Target: RNA polymerase sigma factor 70 region 4 type 2 domain-containing protein, from Eubacteriales.

Target sequence: MIRNSAKVFADIELREVIYSALQQLKTEYQIILLKYYYQEKLIREIASEEGIPESTVKTKLKRGREKLKEILIKECVIDENEL

Starting binder sequence: SSEEEEEEDSKVLALIYAAKKKALLKFLYKEAEKLSKETRKKAIKLIEKYEKKLEKIIKKIKKEKDTEKKYALAREFQALAREFLRKFEEIANS

Structure prediction before any mutation:
Amino acid sequence: MIRNSAKVFADIELREVIYSALQQLKTEYQIILLKYYYQEKLIREIASEEGIPESTVKTKLKRGREKLKEILIKECVIDENEL
Amino acid sequence: SSEEEEEEDSKVLALIYAAKKKALLKFLYKEAEKLSKETRKKAIKLIEKYEKKLEKIIKKIKKEKDTEKKYALAREFQALAREFLRKFEEIANS
């Protein structure tokens, strides 16, 4: 039963906490935040892949980051003191 | 400024991994409830040990301003979480 815990953990992590928060954002922010925070891509790589300027990626990261922070604090029950 | 963006980035990355830690702990405490009393005690001690280790990494991420070092810390978190799961499975299957 527990032998599949890593797979179950991955499903819980993606769907209950972070992925749910990401899905509340416009798709353009979801894609950029995922590439930056989870795929660890450079801003220039994201810009190339999305076909937009690096300055636009930076702006979207700033805006998306602010929105994601609000959602994670409010809905994912993250204590501000854990920051 | 660039420093303010790096601090906010570090706070968000730390928040992401705090959420991952909370989800992992919640899952494993629930799994530990399914174990026999003796085995559950061992599992709970393991959970408490790794909670502290994961929290230390999250605090380092929050304070780290270098992007490459922040992601190296995030990878340390993920490696430690995998080790945690492996040891939990060993206890649960004992």

Everything reported here about structure and binding is a computed prediction; none of it is an assay result.

### Round 1: Lys20 to Gln

Binder Lys20 sits on helix 1 and has no steady contact with the target. What happens when its charged side chain becomes a neutral, polar one?

Prediction: the variant scores level with the parent sequence, which stays as it is. Gln20 now rests against target Ile18. A polar side chain probably gains little from a greasy neighbor.

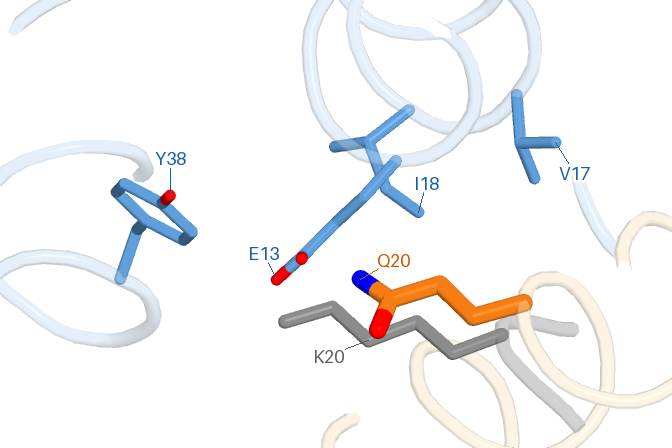
Close-up of Lys20 to Gln, with the old side chain in gray, the new one in orange and target residues Glu13, Val17, Ile18 and Tyr38 in blue. Dashes in these pictures mark polar contacts in a single prediction; the discussion ignores those that don't recur across predictions.

### Round 2: Val12 to Ser

Val12, also on helix 1, lies against target Tyr37, Arg65 and Lys69. Can a small hydroxyl side chain do the same job?

Prediction: it scores below the parent sequence, and the edit is dropped. The model no longer places the binder with confidence, so new contacts can't be read. Ser is smaller and more polar than Val, which probably leaves less to pack with.

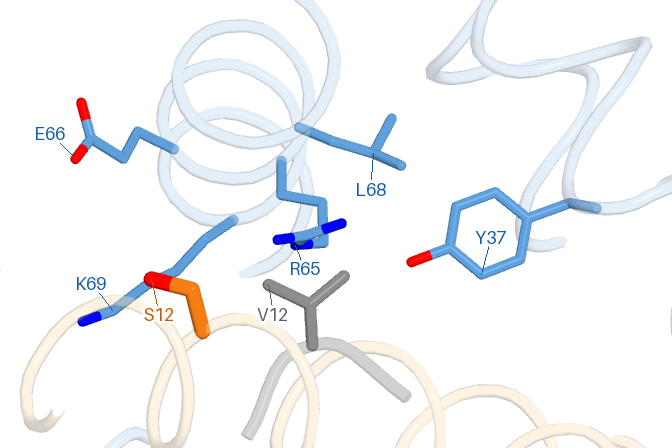
Close-up of Val12 to Ser, with target residues Tyr37, Arg65, Glu66, Leu68 and Lys69.

### Round 3: Leu15 to Tyr

Helix 1 residue Leu15 nestles among target Lys69, Ile73, Ile78 and Leu83. Would a large aromatic ring fill this spot better?

Prediction: below the parent sequence, which is kept. Again the binder has no reliable placement. The likely reason is size: a Tyr ring is bulkier than Leu and carries a polar hydroxyl into a mostly greasy patch.

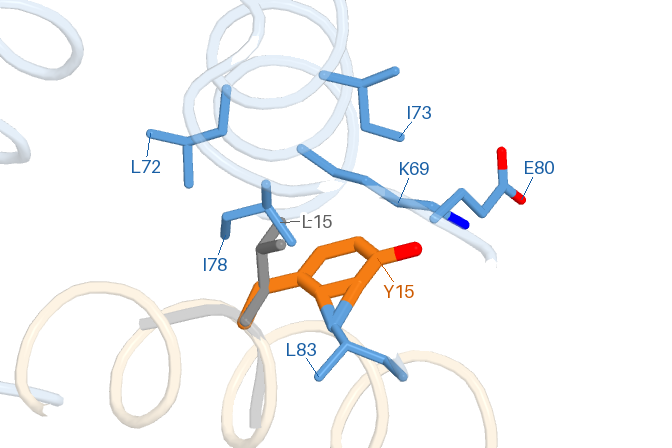
Close-up of Leu15 to Tyr, with target residues Lys69, Leu72, Ile73, Ile78, Glu80 and Leu83.

### Round 4: Tyr71 to Asn

On helix 3, the side chain of Tyr71 hydrogen-bonds to the backbone of target Tyr36, and the residue also packs against target Glu40. Does a shorter, polar side chain hold this place?

Prediction: the two score about the same, so the parent sequence stands. Asn71 keeps the Glu40 contact but loses the hydrogen bond. That bond apparently counts for little in this version of the binder.

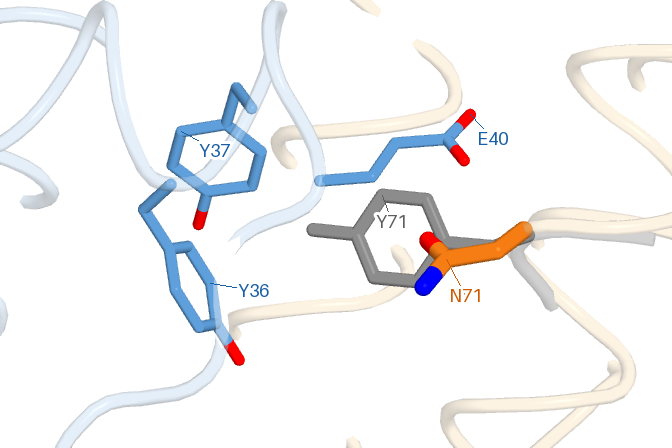
Close-up of Tyr71 to Asn, with target residues Tyr36, Tyr37 and Glu40.

### Round 5: Lys22 to Pro

Lys22, on helix 1, makes only slight contact with target Cys76, Val77, Ile78 and Glu82. With so little to lose, does Pro matter here?

Prediction: it does, and the variant scores below the parent sequence, which carries on unchanged. No trustworthy pose comes back. Pro fits poorly inside a helix, so the harm probably comes through the binder's own shape.

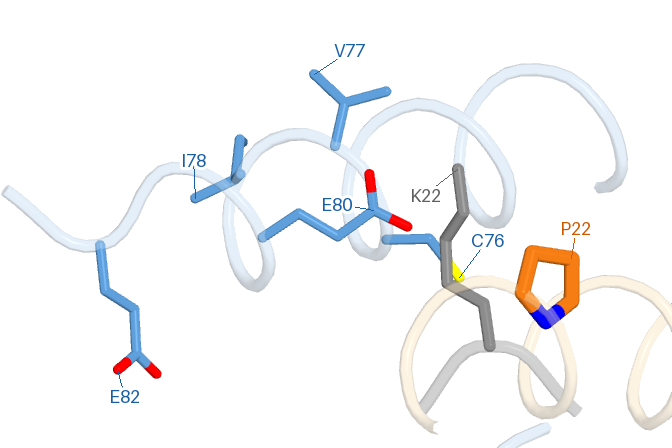
Close-up of Lys22 to Pro, with target residues Cys76, Val77, Ile78, Glu80 and Glu82.

### Round 6: Leu15 to Lys

Back to Leu15 and its neighbors, target Lys69, Ile73, Ile78 and Leu83. What if the side chain is long and charged instead of aromatic?

Prediction: this edit also scores below the parent sequence and isn't carried forward. The model is unsure where the binder sits. A positive charge probably suits neither the greasy residues nor target Lys69, which is positive too.

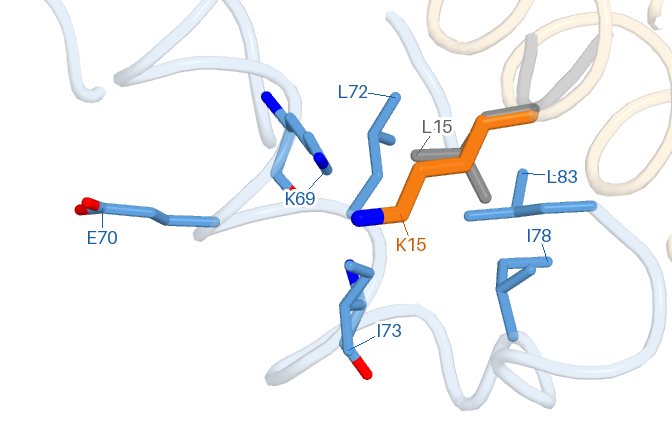
Close-up of Leu15 to Lys, the variant laid onto the earlier design's pose, with target residues Lys69, Glu70, Leu72, Ile73, Ile78 and Leu83.

### Round 7: Ala19 to Leu

Ala19 is a small helix 1 residue touching target Val17 and Ile78. Both are greasy, so does a bigger greasy side chain improve matters?

Prediction: no; the score falls below that of the parent sequence, which remains. The variant's pose is too uncertain to interpret. Leu has the right polarity, so its extra bulk is the likelier problem.

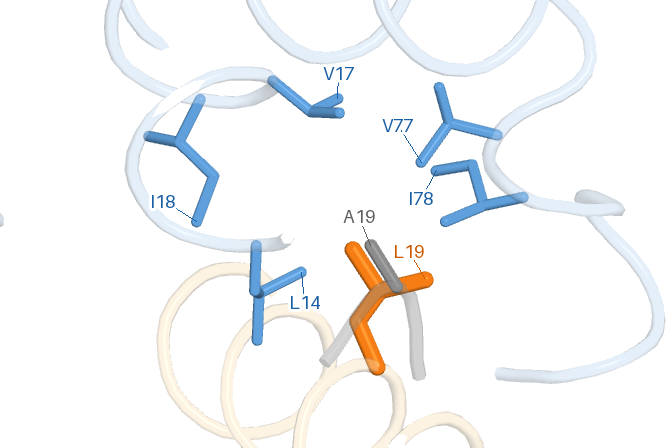
Close-up of Ala19 to Leu, with target residues Leu14, Val17, Ile18, Val77 and Ile78.

### Round 8: Ile16 to Tyr

Ile16, on helix 1, packs against target Ile18 and Tyr37. Might a Tyr pair well with the target's own Tyr?

Prediction: the variant scores below the parent sequence, so Ile16 stays. Here too, the model settles on no dependable arrangement. Tyr is larger and more polar than Ile, and either difference could be to blame.

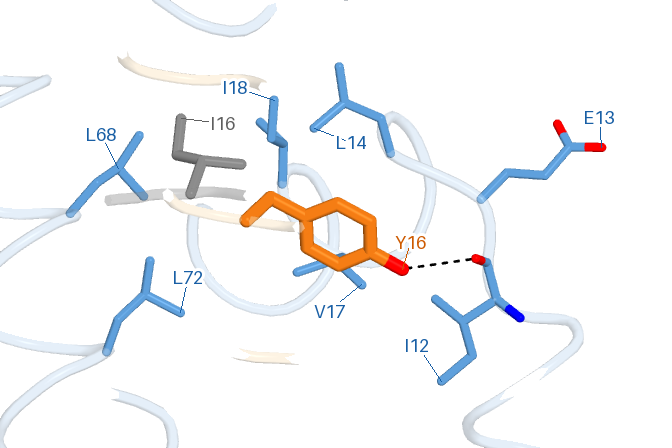
Close-up of Ile16 to Tyr, with target residues Ile12, Glu13, Leu14, Val17, Ile18, Leu68 and Leu72.

### Round 9: Leu13 to His

Leu13, on helix 1, has one neighbor on the target, Tyr37. What does a polar, aromatic ring do in place of a greasy chain?

Prediction: it scores far above the parent sequence, and His13 is carried forward. His13 still packs on target Tyr37. Elsewhere, binder Glu5 gains a salt bridge with target Arg65, Thr67 packs on Tyr36, and Tyr71 adds a hydrogen bond to the backbone of Lys41. An aromatic ring may suit Tyr37, but the contacts don't fully explain so large a gain.

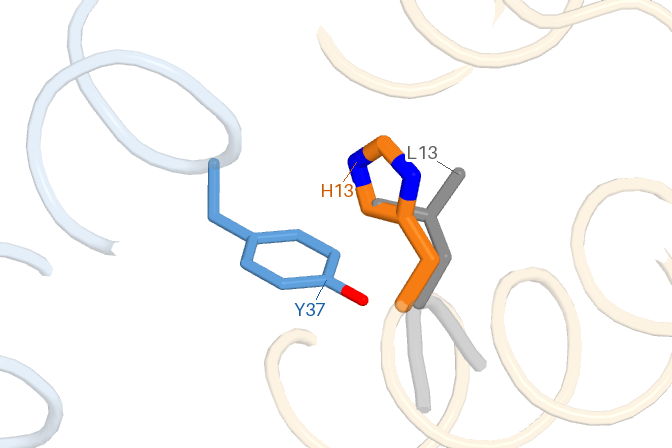
Close-up of Leu13 to His, with target residue Tyr37.

### Round 10: Tyr71 to Phe

In the new parent sequence, the Tyr71 side chain hydrogen-bonds to the backbone of target Tyr36 and Lys41, and the residue packs on Glu40 and Lys41. What if only the hydroxyl goes?

Prediction: no real difference in score, so Tyr71 is retained. Phe71 packs on target Tyr36, Glu40 and Lys41 without the hydrogen bonds, while binder Glu89 loses its contact with Ala6. The ring's packing may make up for the lost hydroxyl.

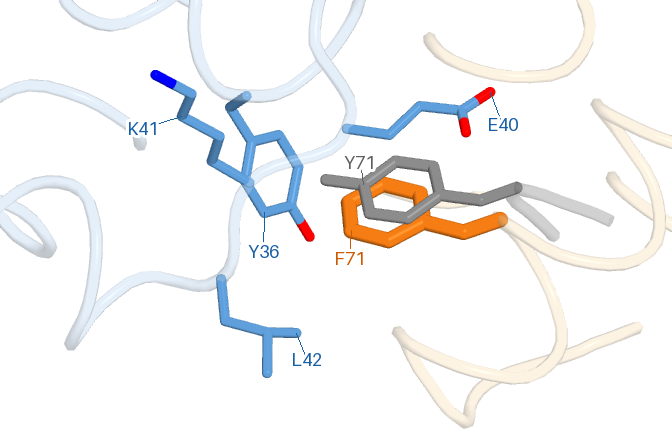
Close-up of Tyr71 to Phe, with target residues Tyr36, Glu40, Lys41 and Leu42.

### Round 11: Tyr17 to Phe

Tyr17 is on helix 1 but has no steady contact with the target. Does removing its hydroxyl register at all?

Prediction: the score is essentially unchanged, and the parent sequence keeps Tyr17. Phe17 finds no steady partner either, which probably explains the flat result. Binder Lys11 does end up near target Lys69, a pairing of like charges.

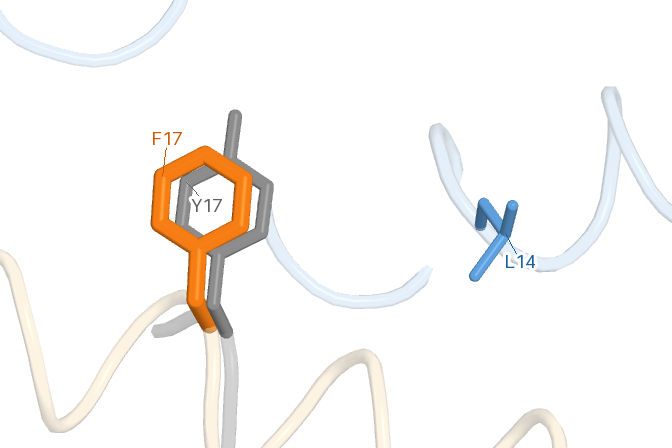
Close-up of Tyr17 to Phe, with target residue Leu14.

### Round 12: Lys20 to Ile

Lys20 now packs on target Leu14. Gln has been tried here; what does a fully greasy side chain do?

Prediction: this one scores above the parent sequence, so Ile20 joins His13. Ile20 packs on target Phe9, Glu13 and Val17. Around it, binder Ile16 reaches Leu68, and Phe27 trades Phe9 for Ile2 and Val8; Leu15 loses Leu72, and Leu85 loses Ala10. A greasy side chain probably suits Phe9 and Val17 in a way that polar Gln does not.

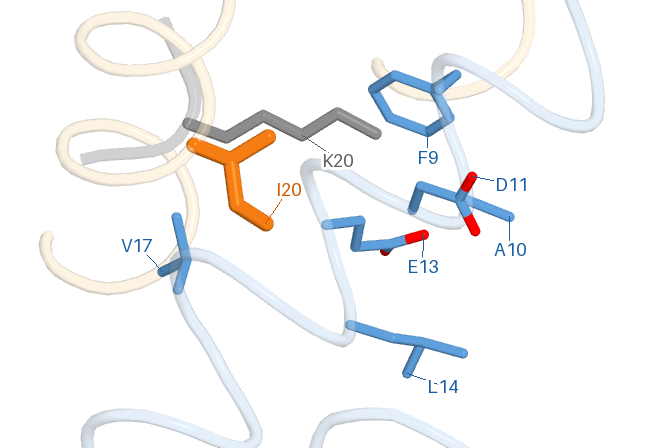
Close-up of Lys20 to Ile, with target residues Phe9, Ala10, Asp11, Glu13, Leu14 and Val17.

### Round 13: Glu89 to Asn

Near the end of helix 3, Glu89 packs on target Ile2. Is a shorter, uncharged side chain an adequate stand-in?

Prediction: it scores far below the parent sequence, and Glu89 stays. The whole pose shifts. Asn89 only grazes target Ala6, and binder Ile20 gives up Phe9 and Glu13 for Ile18. Asn's shorter reach may contribute, though the local contact alone seems too small to account for the drop.

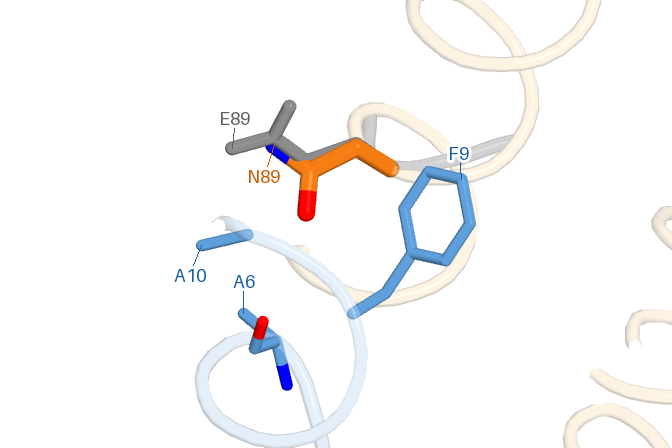
Close-up of Glu89 to Asn, the old binder laid onto the new pose, with target residues Ala6, Phe9 and Ala10.

### Round 14: Arg82 to Ile

Arg82, on helix 3, packs on target Ala6. Since greasy Ile helps at position 20, does it help here?

Prediction: the variant lands below the parent sequence, which keeps Arg82. Ile82 makes only passing contact with target Ala6 and Ala10, and binder Phe27 loses Val8 and Ile12. Ile is shorter than Arg, which may explain the weaker local contact.

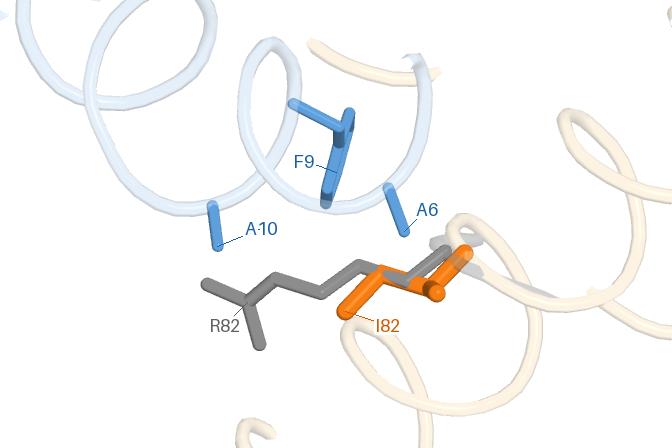
Close-up of Arg82 to Ile, with target residues Ala6, Phe9 and Ala10.

### Round 15: Tyr71 to Phe

The same edit returns, now with Ile20 in place. Tyr71 hydrogen-bonds through its side chain to the backbone of target Tyr36 and Lys41, and packs on Tyr36 and Glu40. Is the answer the same as before?

Prediction: not this time; it scores below the parent sequence, and Tyr71 remains. Phe71 packs on target Tyr36, Glu40, Lys41 and Leu42, but the hydrogen bonds go, as does binder Arg82's contact with Ala6. The missing hydroxyl is a plausible cause, though the contacts don't show why it matters more now.

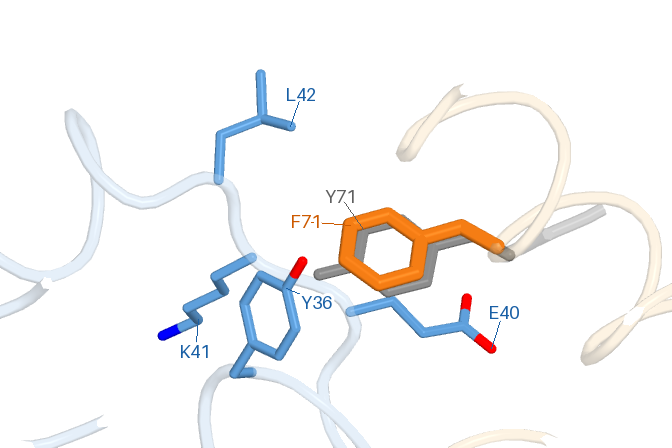
Close-up of Tyr71 to Phe, with target residues Tyr36, Glu40, Lys41 and Leu42.

### Round 16: Gln78 to Arg

Gln78, on helix 3, packs on target Phe9. What does a longer, positively charged side chain add?

Prediction: the score rises above the parent sequence, and Arg78 is carried forward with His13 and Ile20. Arg78 keeps Phe9 and forms a salt bridge with target Glu40, while binder Lys22 now packs on Cys76. The opposite charges are the likely reason.

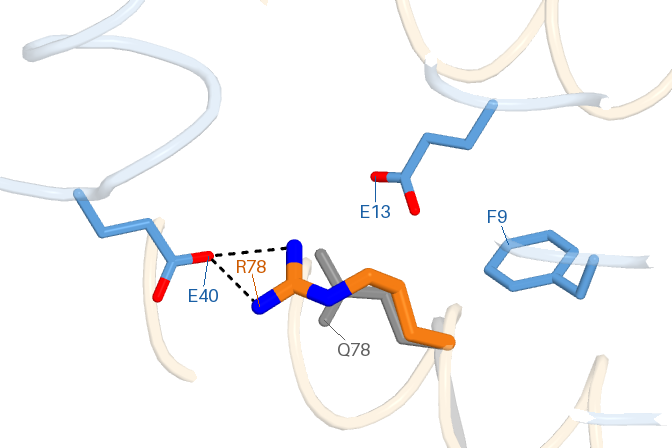
Close-up of Gln78 to Arg, with target residues Phe9, Glu13 and Glu40.

### Round 17: Ala74 to His

Ala74, on helix 3, only brushes target Glu40. Would a side chain able to hydrogen-bond make more of that neighbor?

Prediction: it scores far below the parent sequence, so Ala74 stays. His74 does form a hydrogen bond with target Glu40, yet binder Ile20 loses Phe9 and Val17, and Ile16 loses Leu68. His is much bulkier than Ala, and the crowding may cost more than the bond returns.

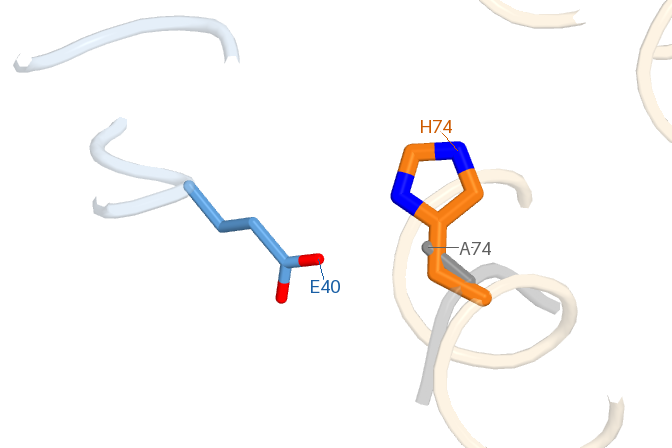
Close-up of Ala74 to His, with target residue Glu40.

### The final design

The best design overall is the parent sequence left after round 16. It carries Leu13 to His, Lys20 to Ile and Gln78 to Arg, and is predicted to score far above the start.

Final sequence: SSEEEEEEDSKVHALIYAAIKKALLKFLYKEAEKLSKETRKKAIKLIEKYEKKLEKIIKKIKKEKDTEKKYALAREFRALAREFLRKFEEIANS

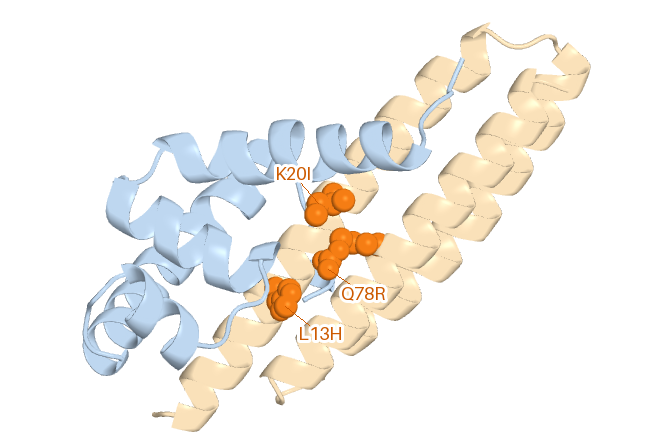
The whole final complex, target in pale blue and binder in pale orange, with the side chains that differ from the start as orange spheres.

### What this target asks of a binder

The predictions favor a helix 1 whose greasy side chains are matched in size to the surface. Val12, Leu15, Ile16 and Ala19 all score worse when replaced by the residues tried, so avoid polar or charged groups at 12 and 15, and added bulk at 15, 16 and 19. Position 20 favors greasy Ile, near target Phe9 and Val17, over Lys or Gln. Position 13 favors His beside target Tyr37, for reasons only partly visible. Pro at 22 is best avoided.

On helix 3, target Glu40 favors a positive partner: Arg78 forms a salt bridge with it, as does Arg75, which was never varied. Ala74 is best left small. Tyr71 is the safer choice, though its hydroxyl matters only in the later background. Glu89 and Arg82 are worth keeping against the replacements tried, with the cause less certain.

Binder Glu5, Glu8 and Asp9 form salt bridges with target Arg65 or Lys69. That is sensible charge pairing, but no round tests it.